The target is a bacterial toxin-antitoxin system toxin of the RelE family.

Target sequence: MPRLEFSDRFADDLSRVTSCKVEANIYAALDNVEAFGEFGSRLIPDSILRVFGEGVRKMVVSPFGLIYTYYPEKDLVAIEALIGWRTAR

Starting nanobody, numbered sequentially along the chain: EVQLVESGGGVVQPGGSLRLSCVASRINGGIGIMAWYRQTPGNQRDWLATISFAGNTNYADSVKGRFTVSRDNAKNTVYLQMNSLRPEDTALYYCRDELRKYWGQGTLVTVSS

Here is the predicted structure of the unmutated complex.
């Protein structure tokens, strides 16, 4: 089961979430990324790929997309960002 | 800003037990992934244990089997139960919000004869 690491960008993104329900859904999604992260969506807009790299994946947590990278050789998931639904589509 | 306050540190003899608490305040939707670290003078903070939102735990080898992390989400609190304490466990113990990267001020544990 991979280790999770969190970026400063993700910490900042999370600080702007105001809904308690959405926050709880993000926490649950992080548990799911730990278990199933290698199967996350690779359908990522080019603007996001340019910032975070071609290896990023997405898990939808409406109204956000949770952006992360899976490093199987290191057994690591790097949580990169939490991006608004329109951008993450 | 989230605020984390650790408590429960003190002086204990080898083989003894302590239970540390970390209470989070100024939070919006509760605590997410939380961790415990410790620090001795002149060294970096060492990771000890992590607990996920659902309660899944992971431990450093040095404390596995002796330390137990748990959480009470209704109280926004994380605990570290420390058993079979050794002099090398003497340190300042910190909790950390892993998602927001905030640290508490720490609570001192001294294990001494």
């Amino acid at each position: 089961m991979p280790r999770l690491e969190f970026s400063d960008r993700f910490a900042d993104d999370l600080s702007r979430v105001t809904s308690c329900k959405v926050e709880a859904n993000i926490y649950a999604a992080l548990d799911n990324v730990e278990a199933f992260g290698e199967f996350g969506s690779r359908l990522i807009p080019d603007s996001i790929l340019r910032v975070f790299g071609e290896g990023v994946r997405k898990m939808v947590v409406s109204p956000f997309g949770l952006i992360y990278t899976y490093y199987p050789e290191k057994d690591l998931v790097a949580i990169e960002a939490l991006i608004g639904w329109r951008t993450a589509r | 800003e989230v605020q984390l306050v650790e408590s429960g540190g003190g002086v204990v003899q080898p083989g003894g037990s302590l239970r540390l608490s970390c209470v989070a305040s100024r939070i919006n939707g509760g605590i997410g992934i939380m961790a415990w670290y410790r620090q001795t003078p002149g060294n970096q903070r060492d990771w000890l244990a992590t607990i996920s939102f659902a309660g899944n735990t992971n431990y450093a080898d040095s404390v596995k089997g002796r330390f137990t992390v748990s959480r009470d989400n209704a109280k926004n609190t994380v605990y570290l139960q420390m058993n079979s304490l050794r002099p090398e466990d003497t340190a300042l113990y910190y909790c950390r919000d892993e998602l927001r990267k905030y640290w508490g001020q720490g609570t001192l544990v001294t294990v001494s004869s």

All structures here are computed rather than measured, as is every verdict on whether a mutation strengthens, weakens or preserves binding.

## Design 1: A54->G + N58->R

If we introduce A54->G + N58->R into CDR2, what we see is tighter predicted binding. N58 has no steady contact, whereas the longer, positive R58 forms a salt bridge with target E34 and hydrogen bonds to the backbone of target M1 and P2. G54 keeps alanine's backbone hydrogen bond to target D31, and the binder's F53 gains one too. Arginine looks like the main contributor, but neither mutation is tested alone. This becomes the working design.

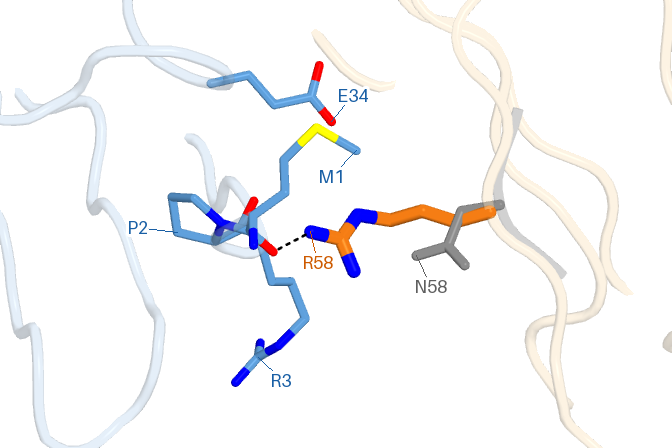
N58->R with target M1, P2, R3 and E34; in the close-ups, the old side chain is gray, the new one orange and the target's residues blue. Here and below, any dashes link polar atoms that lie close in one sampled model; the text goes by what most predictions agree on, which may be fewer bonds.

## Design 2: G32->T

On this prediction, G32->T would make binding much weaker. G32, in CDR1, only grazes target Y27, yet with threonine there the complex cannot be modelled reliably. The position may lack room for a side chain, or need a backbone shape that only glycine adopts easily.

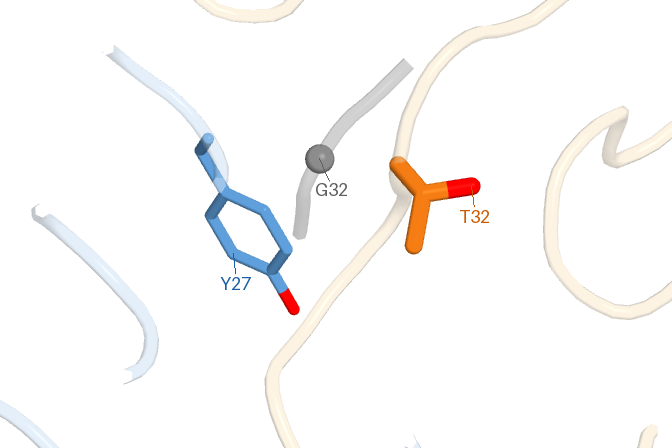
G32->T beside target Y27.

## Design 3: G30->E

When G30->E goes into the working design, predicted binding declines. This CDR1 residue keeps its backbone hydrogen bond to target Y27, but the glutamate adds no contact. Backbone hydrogen bonds from G29 to target E23 and from F53 to target D31 disappear, suggesting that the loops sit less well against the helix.

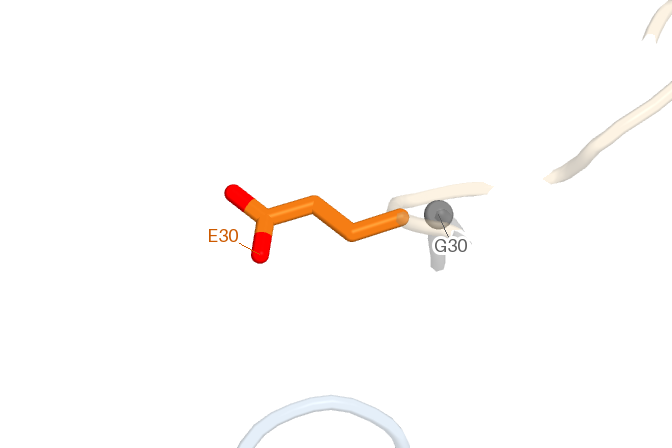
G30->E, with no target residue near enough to be drawn.

## Design 4: F53->S

What F53->S does to predicted binding is reduce it. Phenylalanine packs against target Y27. Serine still touches Y27, hydrogen bonds to its backbone and also bonds to target D31. These polar contacts apparently cannot replace the broad surface of an aromatic ring.

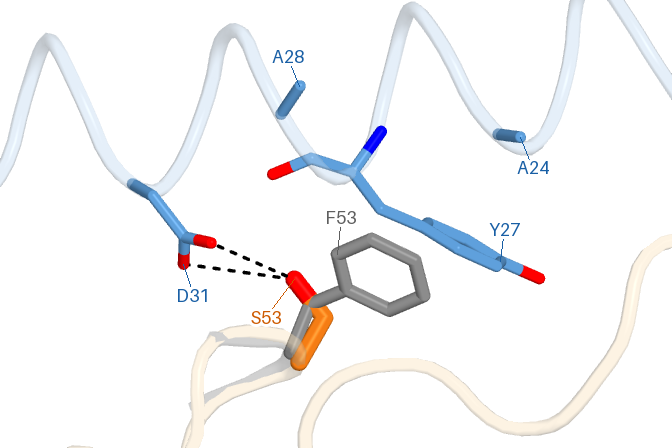
F53->S with target A24, Y27, A28 and D31.

## Design 5: G32->I + I33->M

With G32->I + I33->M, we see far looser predicted binding. Beforehand, I33 rests against target F6 and G32 skims target Y27; afterwards, no trustworthy binding arrangement emerges. This fits the idea that position 32 dislikes a branched side chain, although methionine may share the blame.

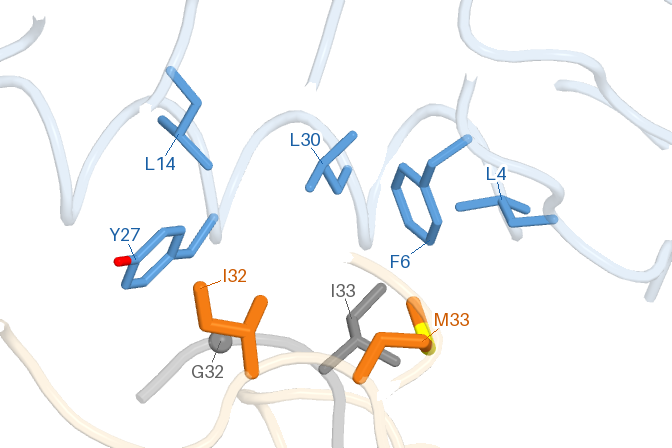
G32->I + I33->M with target L4, F6, L14, Y27 and L30.

## Design 6: G29->P + F53->Y + R100->F

On this prediction, G29->P + F53->Y + R100->F would weaken binding greatly. In CDR3, F100 packs on target A11 and L14 but gives up arginine's salt bridge to target E23 and hydrogen bond to target Y27. Proline has no backbone NH, and P29 merely packs on E23 where glycine hydrogen bonded. Y53 still lies against Y27. The binder's G30 picks up a bond to E23, but the lost polar contacts plausibly matter more. No single mutation can be blamed.

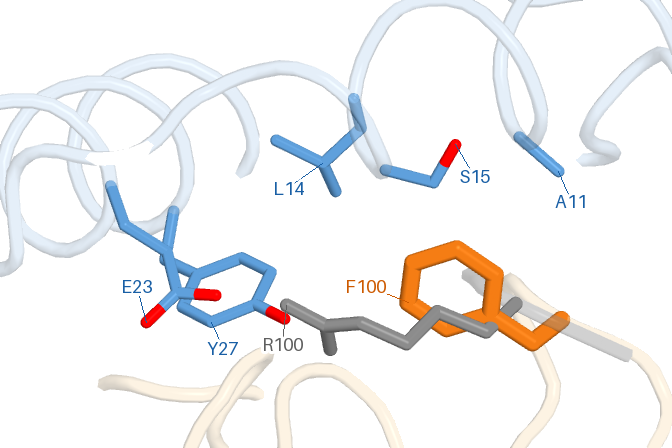
R100->F with target A11, L14, S15, E23 and Y27.

## Design 7: N28->L

When N28->L is introduced, predicted binding improves. In CDR1, asparagine hydrogen bonds to target E23 and the backbone of target T18. Leucine instead nestles against T18, S19, C20 and E23, where a target loop runs into a helix, and the binder's N56 now touches target M1. Covering this patch seems worth more than hydrogen bonds that water could also supply. L28 joins the working design.

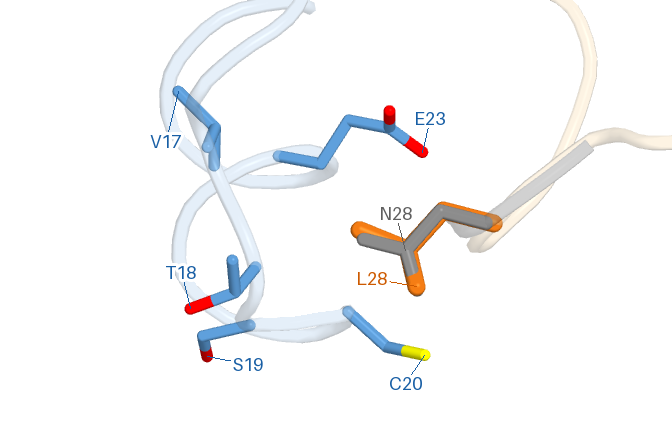
N28->L with target V17, T18, S19, C20 and E23.

## Design 8: L28->W

What L28->W does, relative to the working design, is reduce predicted binding. Tryptophan keeps only the packing on target T18, losing S19, C20 and E23. Elsewhere, S52 gains a hydrogen bond to target D31 while N56 leaves target M1. The large, rigid ring probably fits this patch less well than leucine.

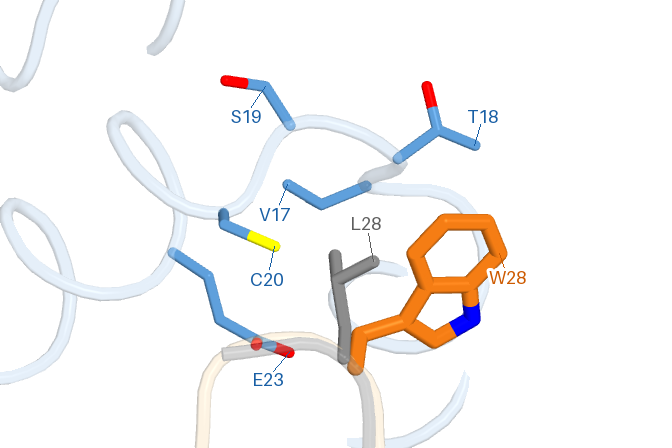
L28->W with target V17, T18, S19, C20 and E23.

## Design 9: S52->T + G54->N

If we introduce S52->T + G54->N, we get looser predicted binding. T52, like serine, hardly reaches target D31 and E34. N54 keeps the backbone bond to D31 and adds another hydrogen bond and some packing, while N56 loses target M1. The contacts don't really explain the decline, though CDR2 may prefer glycine's flexibility.

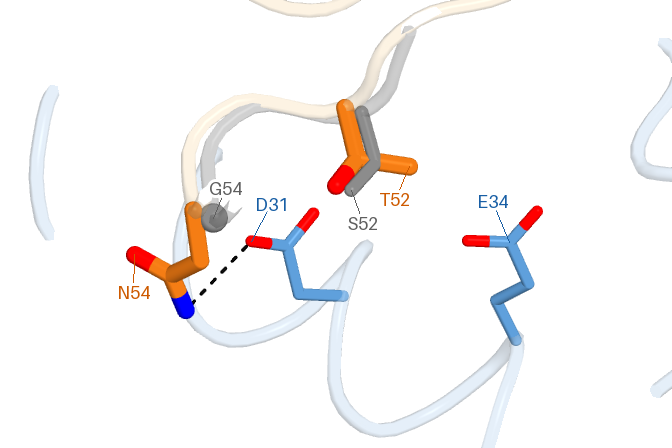
S52->T + G54->N with target D31 and E34.

## Design 10: G29->E + F53->L

On this prediction, G29->E + F53->L would make binding much weaker. The variant yields no dependable complex, so its contacts are unknown. Position 29 had a backbone bond to target E23, which could repel a glutamate, and leucine removes the ring lying against target Y27. Either could be responsible.

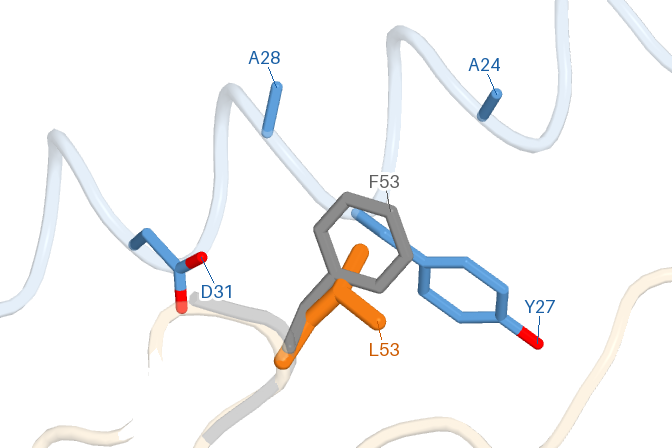
F53->L with target A24, Y27, A28 and D31.

## Design 11: K101->T

When K101->T goes into the working design, predicted binding declines sharply. This CDR3 lysine forms a salt bridge with target D8, hydrogen bonds to the backbone of target F6 and packs along F6 and S7. With short, uncharged threonine, the nanobody cannot be placed convincingly. Lysine's reach and charge likely anchor this side of the interface.

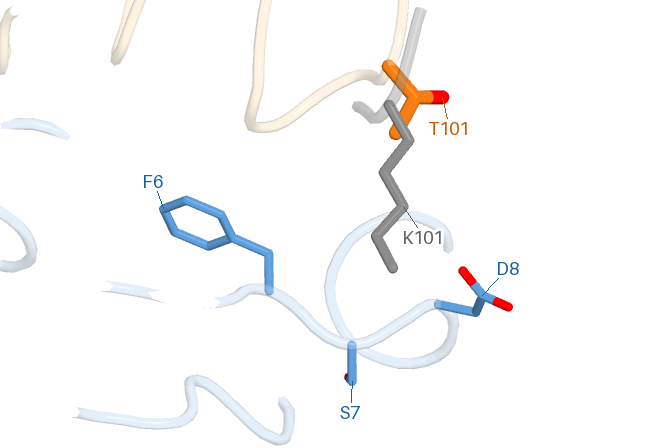
K101->T with target F6, S7 and D8.

## Design 12: G29->S

What G29->S does to predicted binding is essentially nothing. Serine retains the backbone bond to target E23, adds a further hydrogen bond to it and packs on E23 and target C20. These gains may be offset by the cost of taking a hydroxyl out of water. The working design keeps glycine.

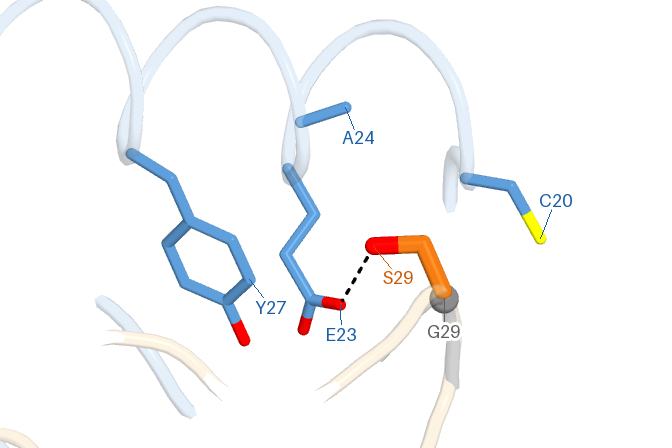
G29->S with target C20, E23, A24 and Y27.

## Design 13: F53->R + R58->Y + L99->Y

With F53->R + R58->Y + L99->Y, we see far looser predicted binding. In CDR3, L99 sits among target F6, F10, L14, Y27 and L30; the bulkier, more polar tyrosine loses F10. R58, which by now packs on target R3, gives way to a tyrosine that scarcely meets the target. R53 still touches Y27 and gains a salt bridge to target D31, but G54 loses its bond to D31. A poorer hydrophobic fit is one plausible cause, though the mutations cannot be separated.

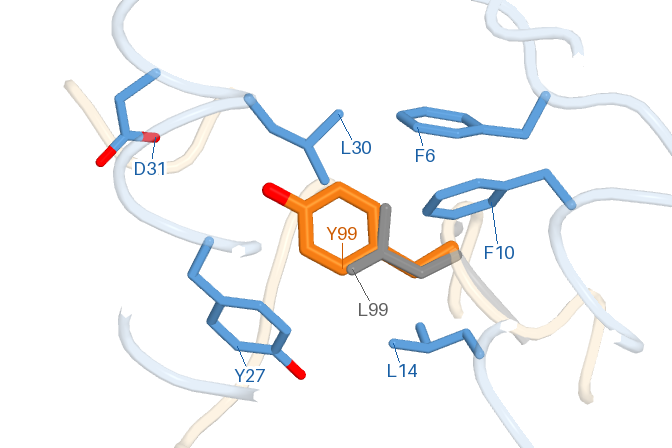
L99->Y with target F6, F10, L14, Y27, L30 and D31.

## Design 14: G29->S + I33->T + F53->Y

On this prediction, G29->S + I33->T + F53->Y would make binding stronger. S29 hydrogen bonds to target E23 and the backbone of target C20. T33 packs on target F6 as isoleucine did, and Y53 keeps a ring against target Y27. The binder's S52 gains a hydrogen bond to target D31, while K101 stops packing on F6. Since G29->S alone was neutral, the gain probably involves the other mutations or their combination. All three enter the working design.

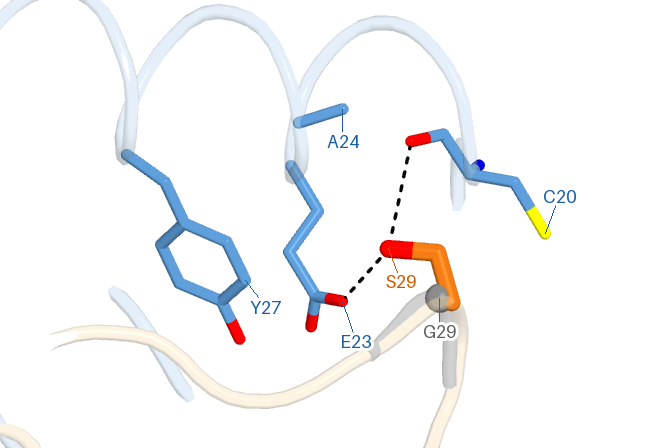
G29->S with target C20, E23, A24 and Y27.

## Design 15: S29->V + S52->K

When S29->V + S52->K is introduced, predicted binding falls steeply. No credible complex is obtained. Both serines were hydrogen bonding, S29 to target C20 and E23, and S52 to target D31. Valine has no hydroxyl, and lysine may be too long despite the acidic residues nearby.

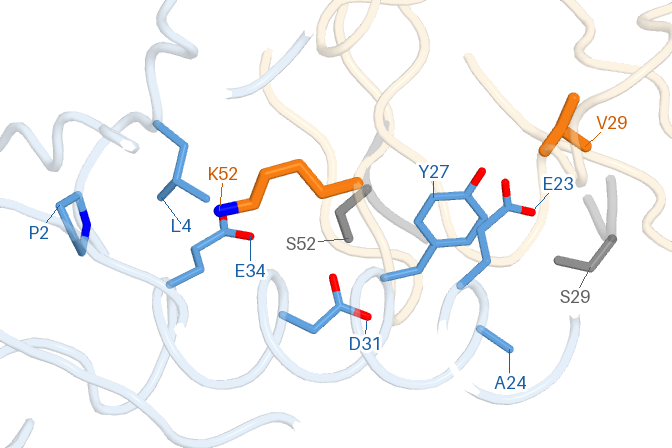
S29->V + S52->K, laid onto the earlier design's pose, with target P2, L4, E23, A24, Y27, D31 and E34.

## Design 16: G54->P

What G54->P does to predicted binding is reduce it. Proline packs on target D31 but cannot donate glycine's backbone hydrogen bond, and S52 loses its bond to D31 as well. Those losses likely outweigh the new packing of S29 on target E23.

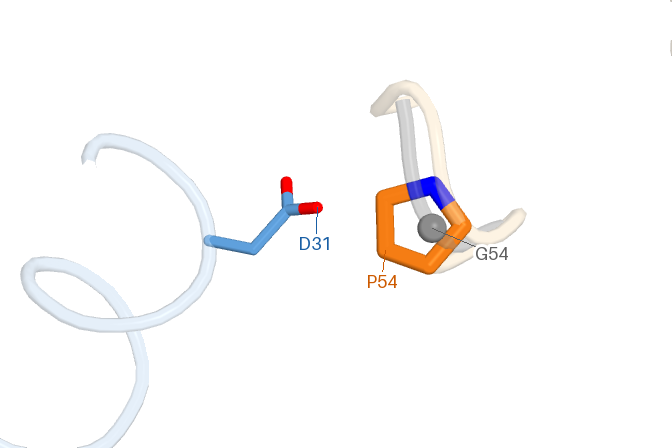
G54->P beside target D31.

## What this target wants

The best overall is design 14, carrying N28->L + G29->S + I33->T + F53->Y + A54->G + N58->R. Its modelled interface is confident, and it is predicted to bind far better than the starting nanobody.

Final sequence: EVQLVESGGGVVQPGGSLRLSCVASRILSGIGTMAWYRQTPGNQRDWLATISYGGNTRYADSVKGRFTVSRDNAKNTVYLQMNSLRPEDTALYYCRDELRKYWGQGTLVTVSS

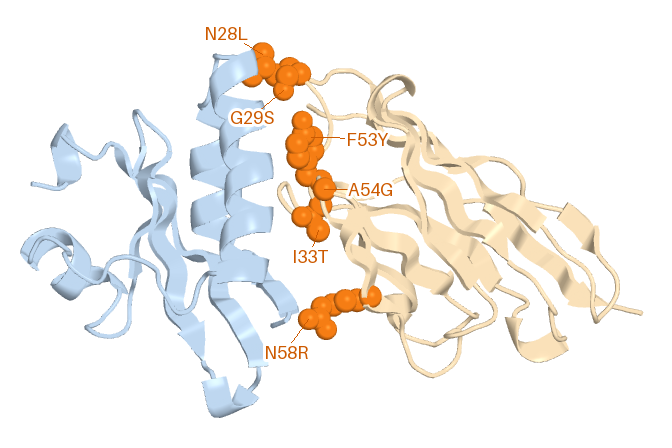
The whole final complex, with the target pale blue, the binder pale orange and the side chains that differ from the start as orange spheres.

The predictions favor a hydrophobic center with charged anchors around it. Keep the binder's L99 among target F6, F10, L14, Y27 and L30, an aromatic residue at 53 against target Y27, and leucine at 28 on the target's T18 to C20 stretch. Keep long, positive side chains at binder positions 101, 100 and 58, which reach target D8, E23 and the N-terminus respectively. The evidence is most direct for 28, 53 and 101, which were each changed alone.

Where the loops hug the target helix bearing E23, Y27 and D31, the predictions favor small residues: glycine at binder positions 30, 32 and 54, glycine or serine at 29, and serine at 52. They disfavor branched side chains at 32, glutamate at 30, proline at 54, tryptophan at 28 and threonine at 101, as well as trading the ring at 53 for extra hydrogen bonds.